Client: The target is an SDR family oxidoreductase from Bradyrhizobium: AGSRSALEALVRLAAVELAKDGITVNAVSPGLIVKDKPSESRLSPEQIAATEALIPMRRRGRPEEVAEIIAFLASPKASYVTGQVWHVNGGLT

The starting nanobody, numbered sequentially along the chain, is: QVQLVESGGGLVQPGGSLRLSCAASGSGLSFEVSGWYRQAPGEQRESVASMWSDGKINYADSVKGRFTISRDNAKNTVALQMNSLKPEDTAVYYCHAVLLRGGIIARYWGQGTQVTVSS

Backbone model:
């Protein structure tokens, strides 16, 4: 809530300041993302189901799905996108 | 205040080689993506080679096997070794770097360096 609003303001201000130099400034705000490392404590199937039920898309995102958005925003294909916070969260917020 | 400076462009005969280098000013910065794009007159800028911080490397199909990207993190430089150059490789080559911190993505470009193959 408040920290999301502060991030949005920071990104917008930096993007406006730097736009004339050809620099884009954006942010990606990931939601609940699956971790592939087995060394982390794992949730039970019931805990996973409860977590995923909170997400409109009914699943956690994968790291690759976040990485694709970062790659797009980093590329010249996103040349007119600046000052934006892109939430990659399956509809969670 | 991050500035990318390219060097190593020039005129070369077909079949020749060039090495481009890009230095990033600004101390202690670690770029998530570094790489090279190129733009021929009247064309859109296209990716040539990119390197991610985890070591993943991508090349355009038209340059695979001929170009090699490398990075020296201690010197904060990225280089493009271009072998077996063809007239089709003629373009302005741009250094590209992406700073990713705390979810913020800032995309930087150099001023460009001209590469001409027997034009």
């Amino acid at each position: 809530a408040g920290s999301r609003s502060a991030l949005e303001a920071l990104v917008r201000l930096a993007a406006v300041e730097l736009a004339k130099d050809g620099i884009t400034v954006n942010a990606v705000s990931p939601g609940l993302i699956v971790k592939d490392k087995p060394s982390e404590s794992r949730l039970s199937p019931e805990q996973i189901a409860a977590t995923e039920a909170l997400i409109p898309m009914r699943r956690r995102g994968r790291p690759e799905e976040v990485a694709e958005i970062i790659a797009f925003l980093a590329s010249p294909k996103a040349s007119y996108v600046t000052g934006q916070v892109w939430h990659v969260n399956g509809g969670l917020t | 205040q991050v500035q990318l400076v390219e060097s190593g462009g020039g005129l070369v005969q077909p079949g020749g080689s060039l090495r481009l280098s890009c230095a990033a000013s600004g101390s202690g910065l670690s770029f998530e993506v570094s790489g090279w794009y190129r733009q021929a007159p009247g064309e859109q800028r296209e990716s040539v080679a990119s390197m991610w911080s985890d070591g993943k490397i991508n090349y355009a199909d038209s340059v695979k096997g001929r170009f090699t990207i490398s990075r020296d993190n201690a010197k904060n430089t990225v280089a493009l070794q271009m072998n077996s150059l063809k007239p089709e490789d003629t373009a302005v080559y741009y250094c590209h770097a992406v700073l990713l911190r705390g979810g913020i993505i800032a995309r930087y470009w150099g001023q460009g360096t001209q590469v001409t193959v027997s034009s």

Consultant: Every structure and outcome here is predicted, and none comes from measurement.

Client: Would valine in place of the binder's Ile104 hurt binding?

Consultant: No, likely no real effect. In CDR3, isoleucine rests on target Leu7 and Val11. The shorter valine only grazes that area, and binder His96 loses its hydrogen bond to the target's Ala74 backbone, apparently at little cost.

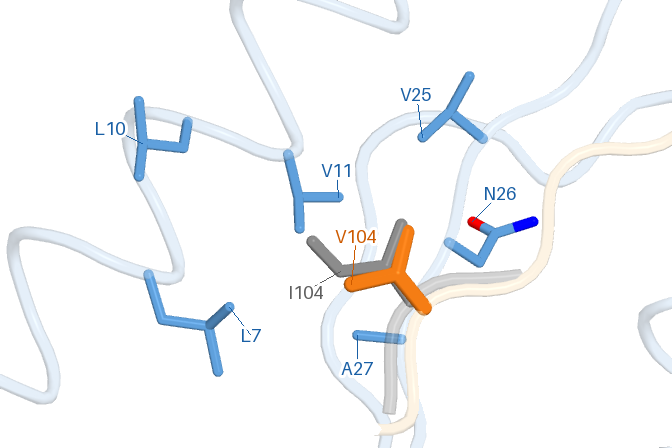
Valine (orange) in place of Ile104 (gray), with target residues including Leu7 and Val11 in blue. The close-ups each come from a single predicted structure, whose polar contacts are dashed; some don't hold up in repeat predictions, and the text doesn't count them.

Client: Does histidine in place of Tyr108 cost us anything?

Consultant: No, predicted binding holds. Both rings lie against Ile23 in a target loop, so either seems adequate at this CDR3 position.

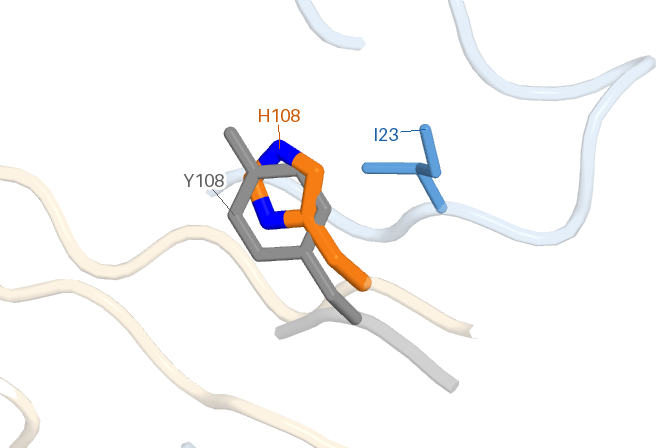
Histidine in place of Tyr108, with target Ile23.

Client: Give a verdict on tyrosine in place of Ile104: tighter, looser or the same?

Consultant: The same, as modelled. The ring trades target Leu7 and Val11 for Val25, perhaps one hydrophobic contact making up for the others. The parent sequence stays unchanged.

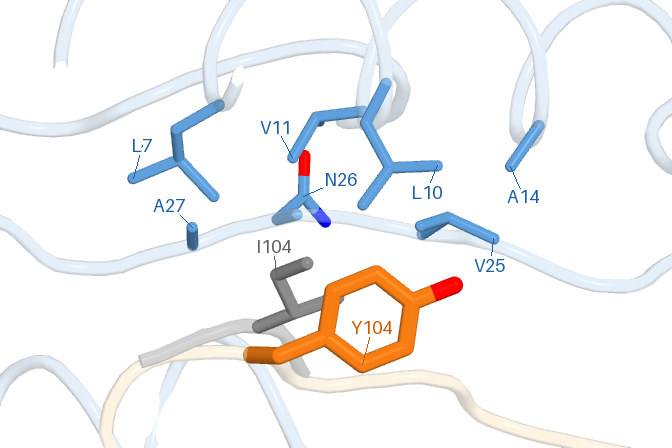
Tyrosine in place of Ile104, with target Leu7, Val11 and Val25.

Client: Is the candidate with aspartate in place of Ile105 stronger or weaker?

Consultant: Much weaker in prediction, with no reliable binding arrangement. This CDR3 isoleucine bonds backbone to backbone with target Asn26 and nestles against Ile70, Leu73 and Ala74 on a helix. Burying a charge among those nonpolar residues is probably costly.

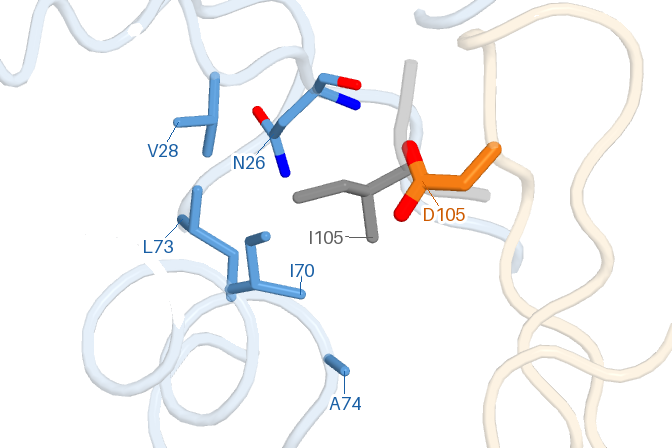
Aspartate in place of Ile105, overlaid on the parent's pose, with target Asn26, Ile70, Leu73 and Ala74.

Client: Does alanine in place of Ile104 make a better binder?

Consultant: No, a far poorer one is predicted, and its placement is uncertain. Valine and tyrosine both serve here, so a lone methyl group probably covers too little of the surface around target Leu7 and Val11.

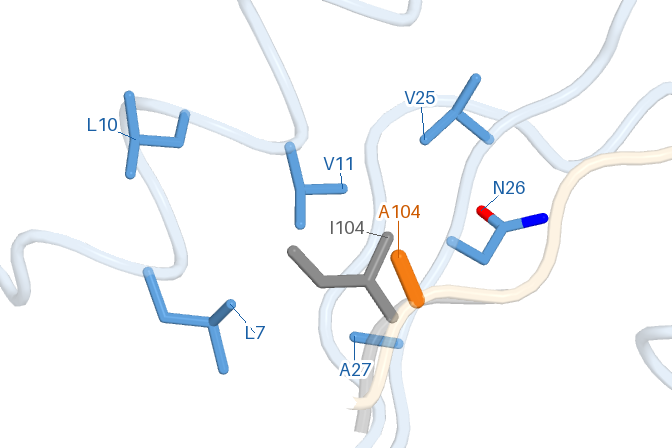
Alanine in place of Ile104, with target Leu7, Val11 and Val25.

Client: Is alanine in place of Arg107 better, worse or the same?

Consultant: Better, by prediction. Arginine in CDR3 touches target Thr24, Ala74 and Ser75 and makes two kinds of hydrogen bond to Thr24. Alanine keeps the one between backbones, plus the Ala74 contact. Confining a long, charged side chain may cost more than its contacts repay. This candidate becomes the parent sequence.

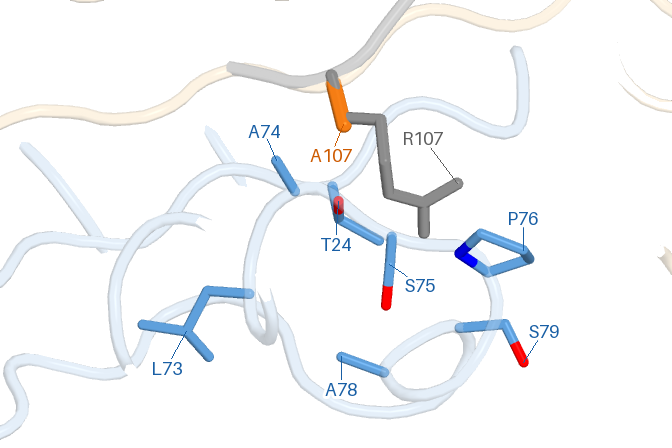
Alanine in place of Arg107, with target Thr24, Ala74 and Ser75.

Client: Would glycine in place of Val98 hurt?

Consultant: No, it should help, actually. CDR3's valine presses on target Ala74, which glycine hardly reaches. Binder Glu32, Trp52 and Ile104 gain contacts with target Ile70, Ala71 and Leu10, respectively, although His96 and Gly103 lose hydrogen bonds to the backbones of Ala74 and Val28. Removing bulk may let the helix settle against the binder. The swap carries forward.

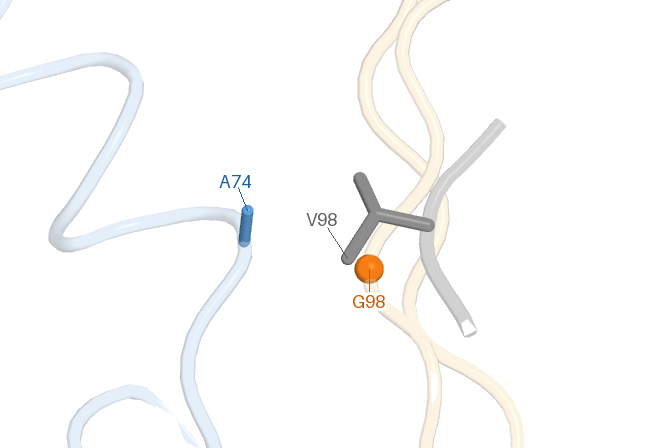
Glycine in place of Val98, with target Ala74.

Client: Does glycine in place of Val33 cost any binding?

Consultant: No cost is predicted, and no gain. This CDR1 position gives up most of its contact with target Ala74, and binder Gln1 leaves target Leu18. Neither contact seems essential, and valine stays.

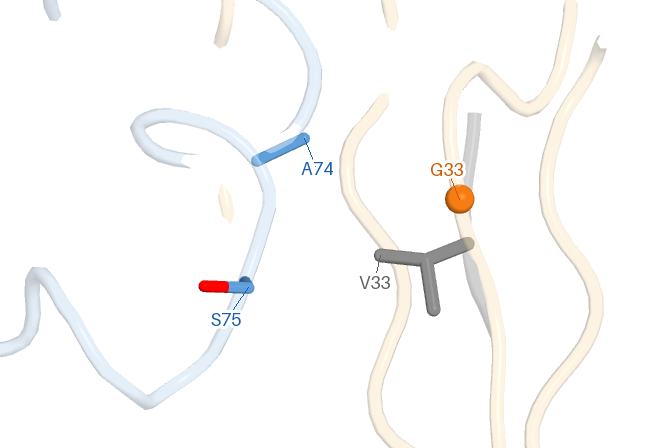
Glycine in place of Val33, with target Ala74 and Ser75.

Client: Your verdict on tyrosine in place of Ile105?

Consultant: Far looser, as computed, with no dependable pose. Isoleucine's place against target Ile70, Leu73 and Ala74 may be too cramped for a large ring with a polar tip.

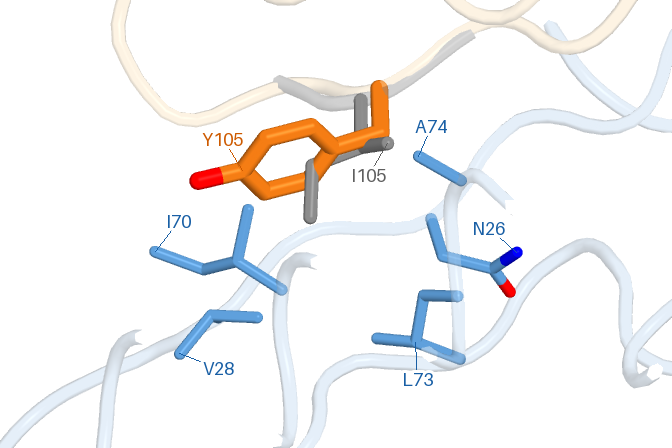
Tyrosine in place of Ile105, with target Ile70, Leu73 and Ala74.

Client: Is tyrosine in place of Gly98 stronger or weaker than the parent sequence?

Consultant: It is predicted to be much weaker, and cannot be placed with confidence. Glycine leaves room beside target Ala74, where a ring would plausibly collide with the helix.

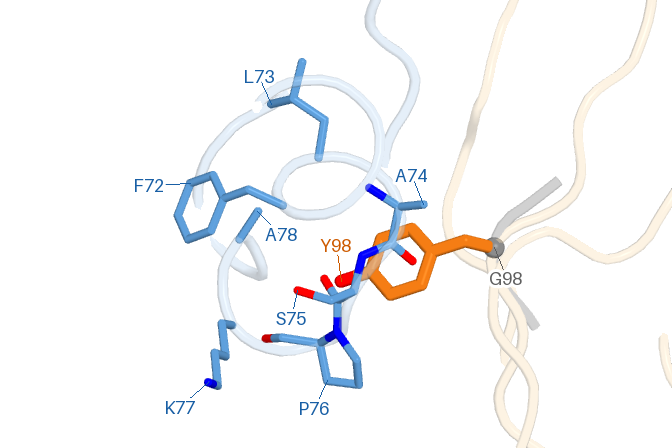
Tyrosine in place of Gly98, overlaid on the parent's pose, with target Leu73, Ala74 and Ser75.

Client: Does leucine in place of Glu32 give a better binder?

Consultant: No, a poorer one in prediction. Glutamate in CDR1 lies across target Ile70, Ala71 and Ala74, while leucine retains only Ile70. Even on this nonpolar surface, reach and shape may matter more than hydrophobicity.

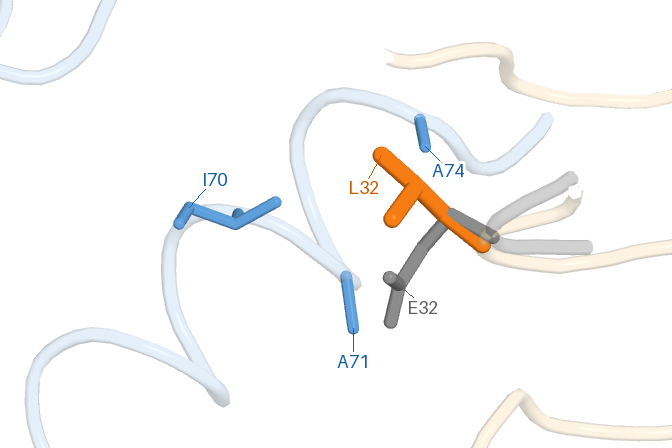
Leucine in place of Glu32, with target Ile70, Ala71 and Ala74.

Client: Is proline in place of Gly98 better, worse or the same?

Consultant: Far worse, as modelled. Proline makes firmer contact with target Ala74, and binder His96 regains its hydrogen bond there, but binder Glu32 loses Ile70 and Gln1 loses Leu18. The rigid ring may hold the helix away or distort CDR3.

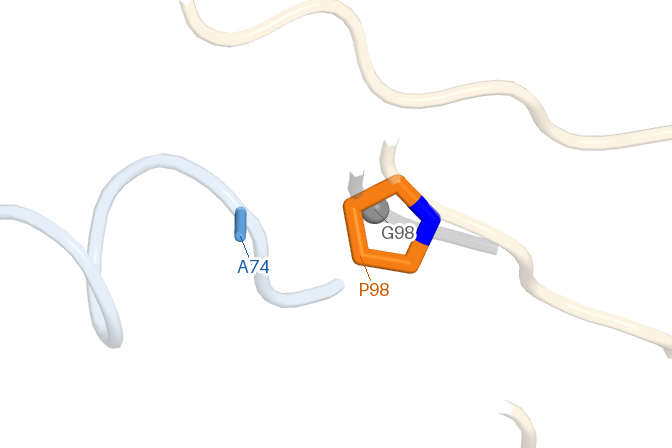
Proline in place of Gly98, with target Ala74.

Client: Would proline in place of Tyr108 hurt?

Consultant: Yes, it's predicted to hurt badly, leaving no trustworthy pose. Tyrosine covers target Ile23, as histidine can. Proline may lose that contact and also bend the backbone next to binder Ala107, which bonds to target Thr24.

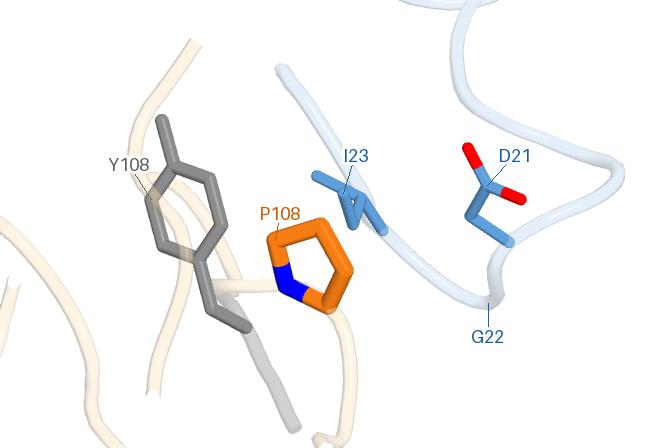
Proline in place of Tyr108, overlaid on the parent's pose, with target Gly22 and Ile23.

Client: Does phenylalanine in place of Gly103 cost us anything?

Consultant: No, it gains predicted binding. CDR3's glycine only brushes the target strand from Asn26 to Val28. Phenylalanine restores the backbone bond to Val28 and lays its ring on Pro30, a favorable kind of pairing that may anchor the loop. Binder Leu100 and Ile105 also gain target Ile70 and Ala27, respectively, while Ile104 leaves Leu10. This is the new parent sequence.

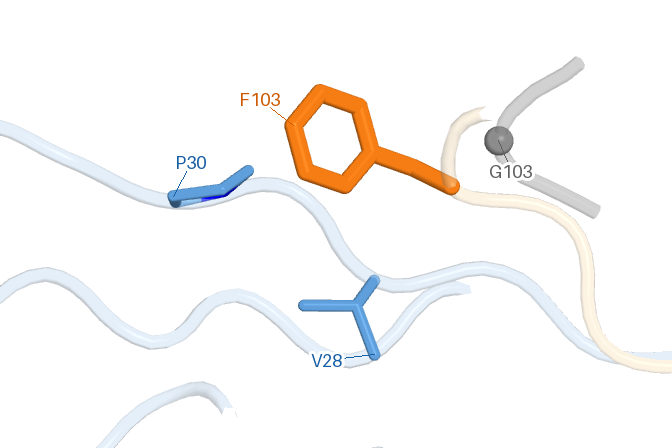
Phenylalanine in place of Gly103, with target Val28 and Pro30.

Client: Tighter, looser or the same with serine in place of Asp54?

Consultant: The same, by prediction. Neither residue makes lasting contact with the target from this spot in CDR2. Binder Trp52 slips off target Ala71 without evident penalty, and aspartate stays.

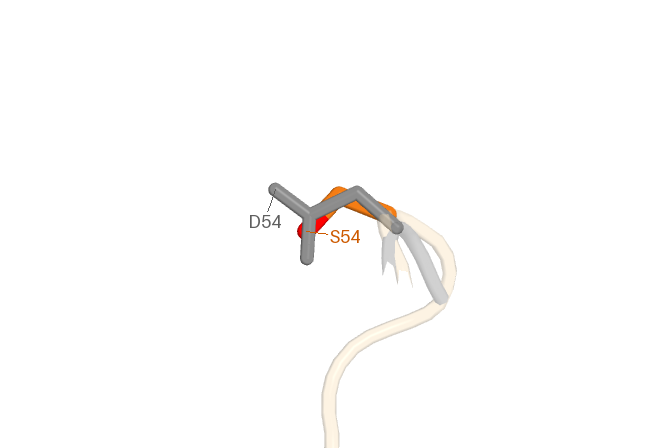
Serine in place of Asp54, with no target residue near enough to show.

Client: Is the candidate with leucine in place of Gly98 stronger or weaker?

Consultant: Much weaker, as computed. Leucine meets target Ala74, but binder Glu32 loses Ile70 and Ala74, and Val33 loses Ala74 too. The side chain seems to act as a wedge, keeping CDR1 off the helix.

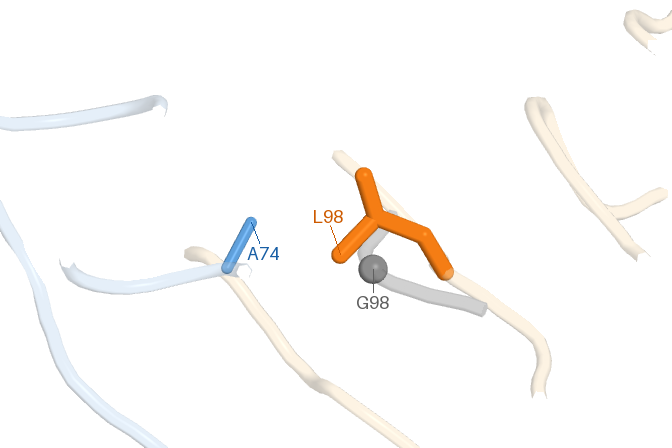
Leucine in place of Gly98, with target Ala74.

Client: Does tryptophan in place of His96 make a better binder?

Consultant: No, a far poorer one is expected. At the base of CDR3, histidine sits against target Ser75 and Pro76. Tryptophan adds Ala74, while binder Trp52 gains Ala67 and Ile70, and Ile104 gains Leu10. Yet Glu32 and Val33 lose the same contacts as in the previous candidate, suggesting that bulk again displaces the helix.

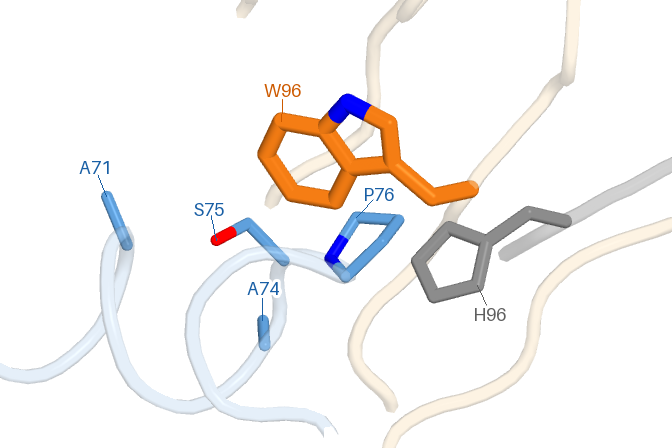
Tryptophan in place of His96, with target Ala74, Ser75 and Pro76.

Client: Is serine in place of Ile105 better, worse or the same?

Consultant: Far worse in prediction, with no convincing pose. Isoleucine now lies between target Ala27 on the strand and Leu73 and Ala74 on the helix. Small, polar serine probably leaves that space unfilled.

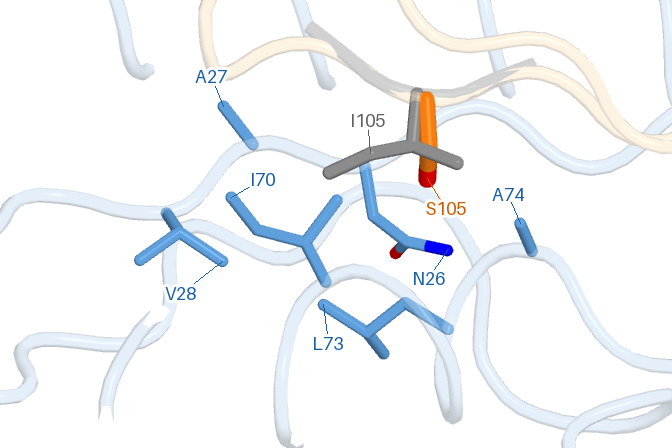
Serine in place of Ile105, with target Ala27, Leu73 and Ala74.

Client: Which design comes out best overall?

Consultant: The one combining alanine in place of Arg107, glycine in place of Val98 and phenylalanine in place of Gly103. It is predicted to bind far better than the start, with a confidently modelled interface: QVQLVESGGGLVQPGGSLRLSCAASGSGLSFEVSGWYRQAPGEQRESVASMWSDGKINYADSVKGRFTISRDNAKNTVALQMNSLKPEDTAVYYCHAGLLRGFIIAAYWGQGTQVTVSS

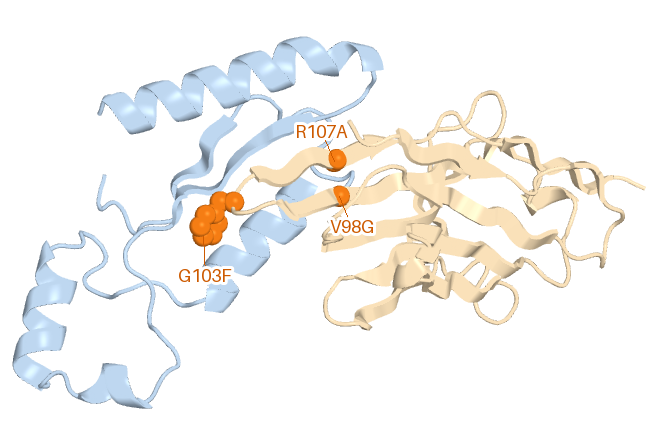
The final complex, with the target pale blue, the binder pale orange and the changed side chains as orange spheres.

Client: What does this target want from a binder?

Consultant: The predictions favor a CDR3 that pairs with the target's strand, with backbone hydrogen bonds from binder positions 103, 105 and 107 to Val28, Asn26 and Thr24. They favor phenylalanine at 103 over target Pro30, isoleucine at 105 between strand and helix, and small alanine at 107. Position 104 accepts varied side chains with some nonpolar bulk, and 108 takes tyrosine or histidine against target Ile23.

Around the target's Ala74, they favor leaving room: glycine at 98 and histidine at 96, with binder Glu32 and Leu100 reaching target Ile70. Framework Tyr37 and Trp109 rest on target Pro76, though no swap tests them.

They argue against charged, small polar or bulky aromatic residues at 105, alanine at 104, leucine at 32, proline at 98 or 108, and added bulk at 96 or 98, where gaining a local contact can cost the fit of neighboring residues.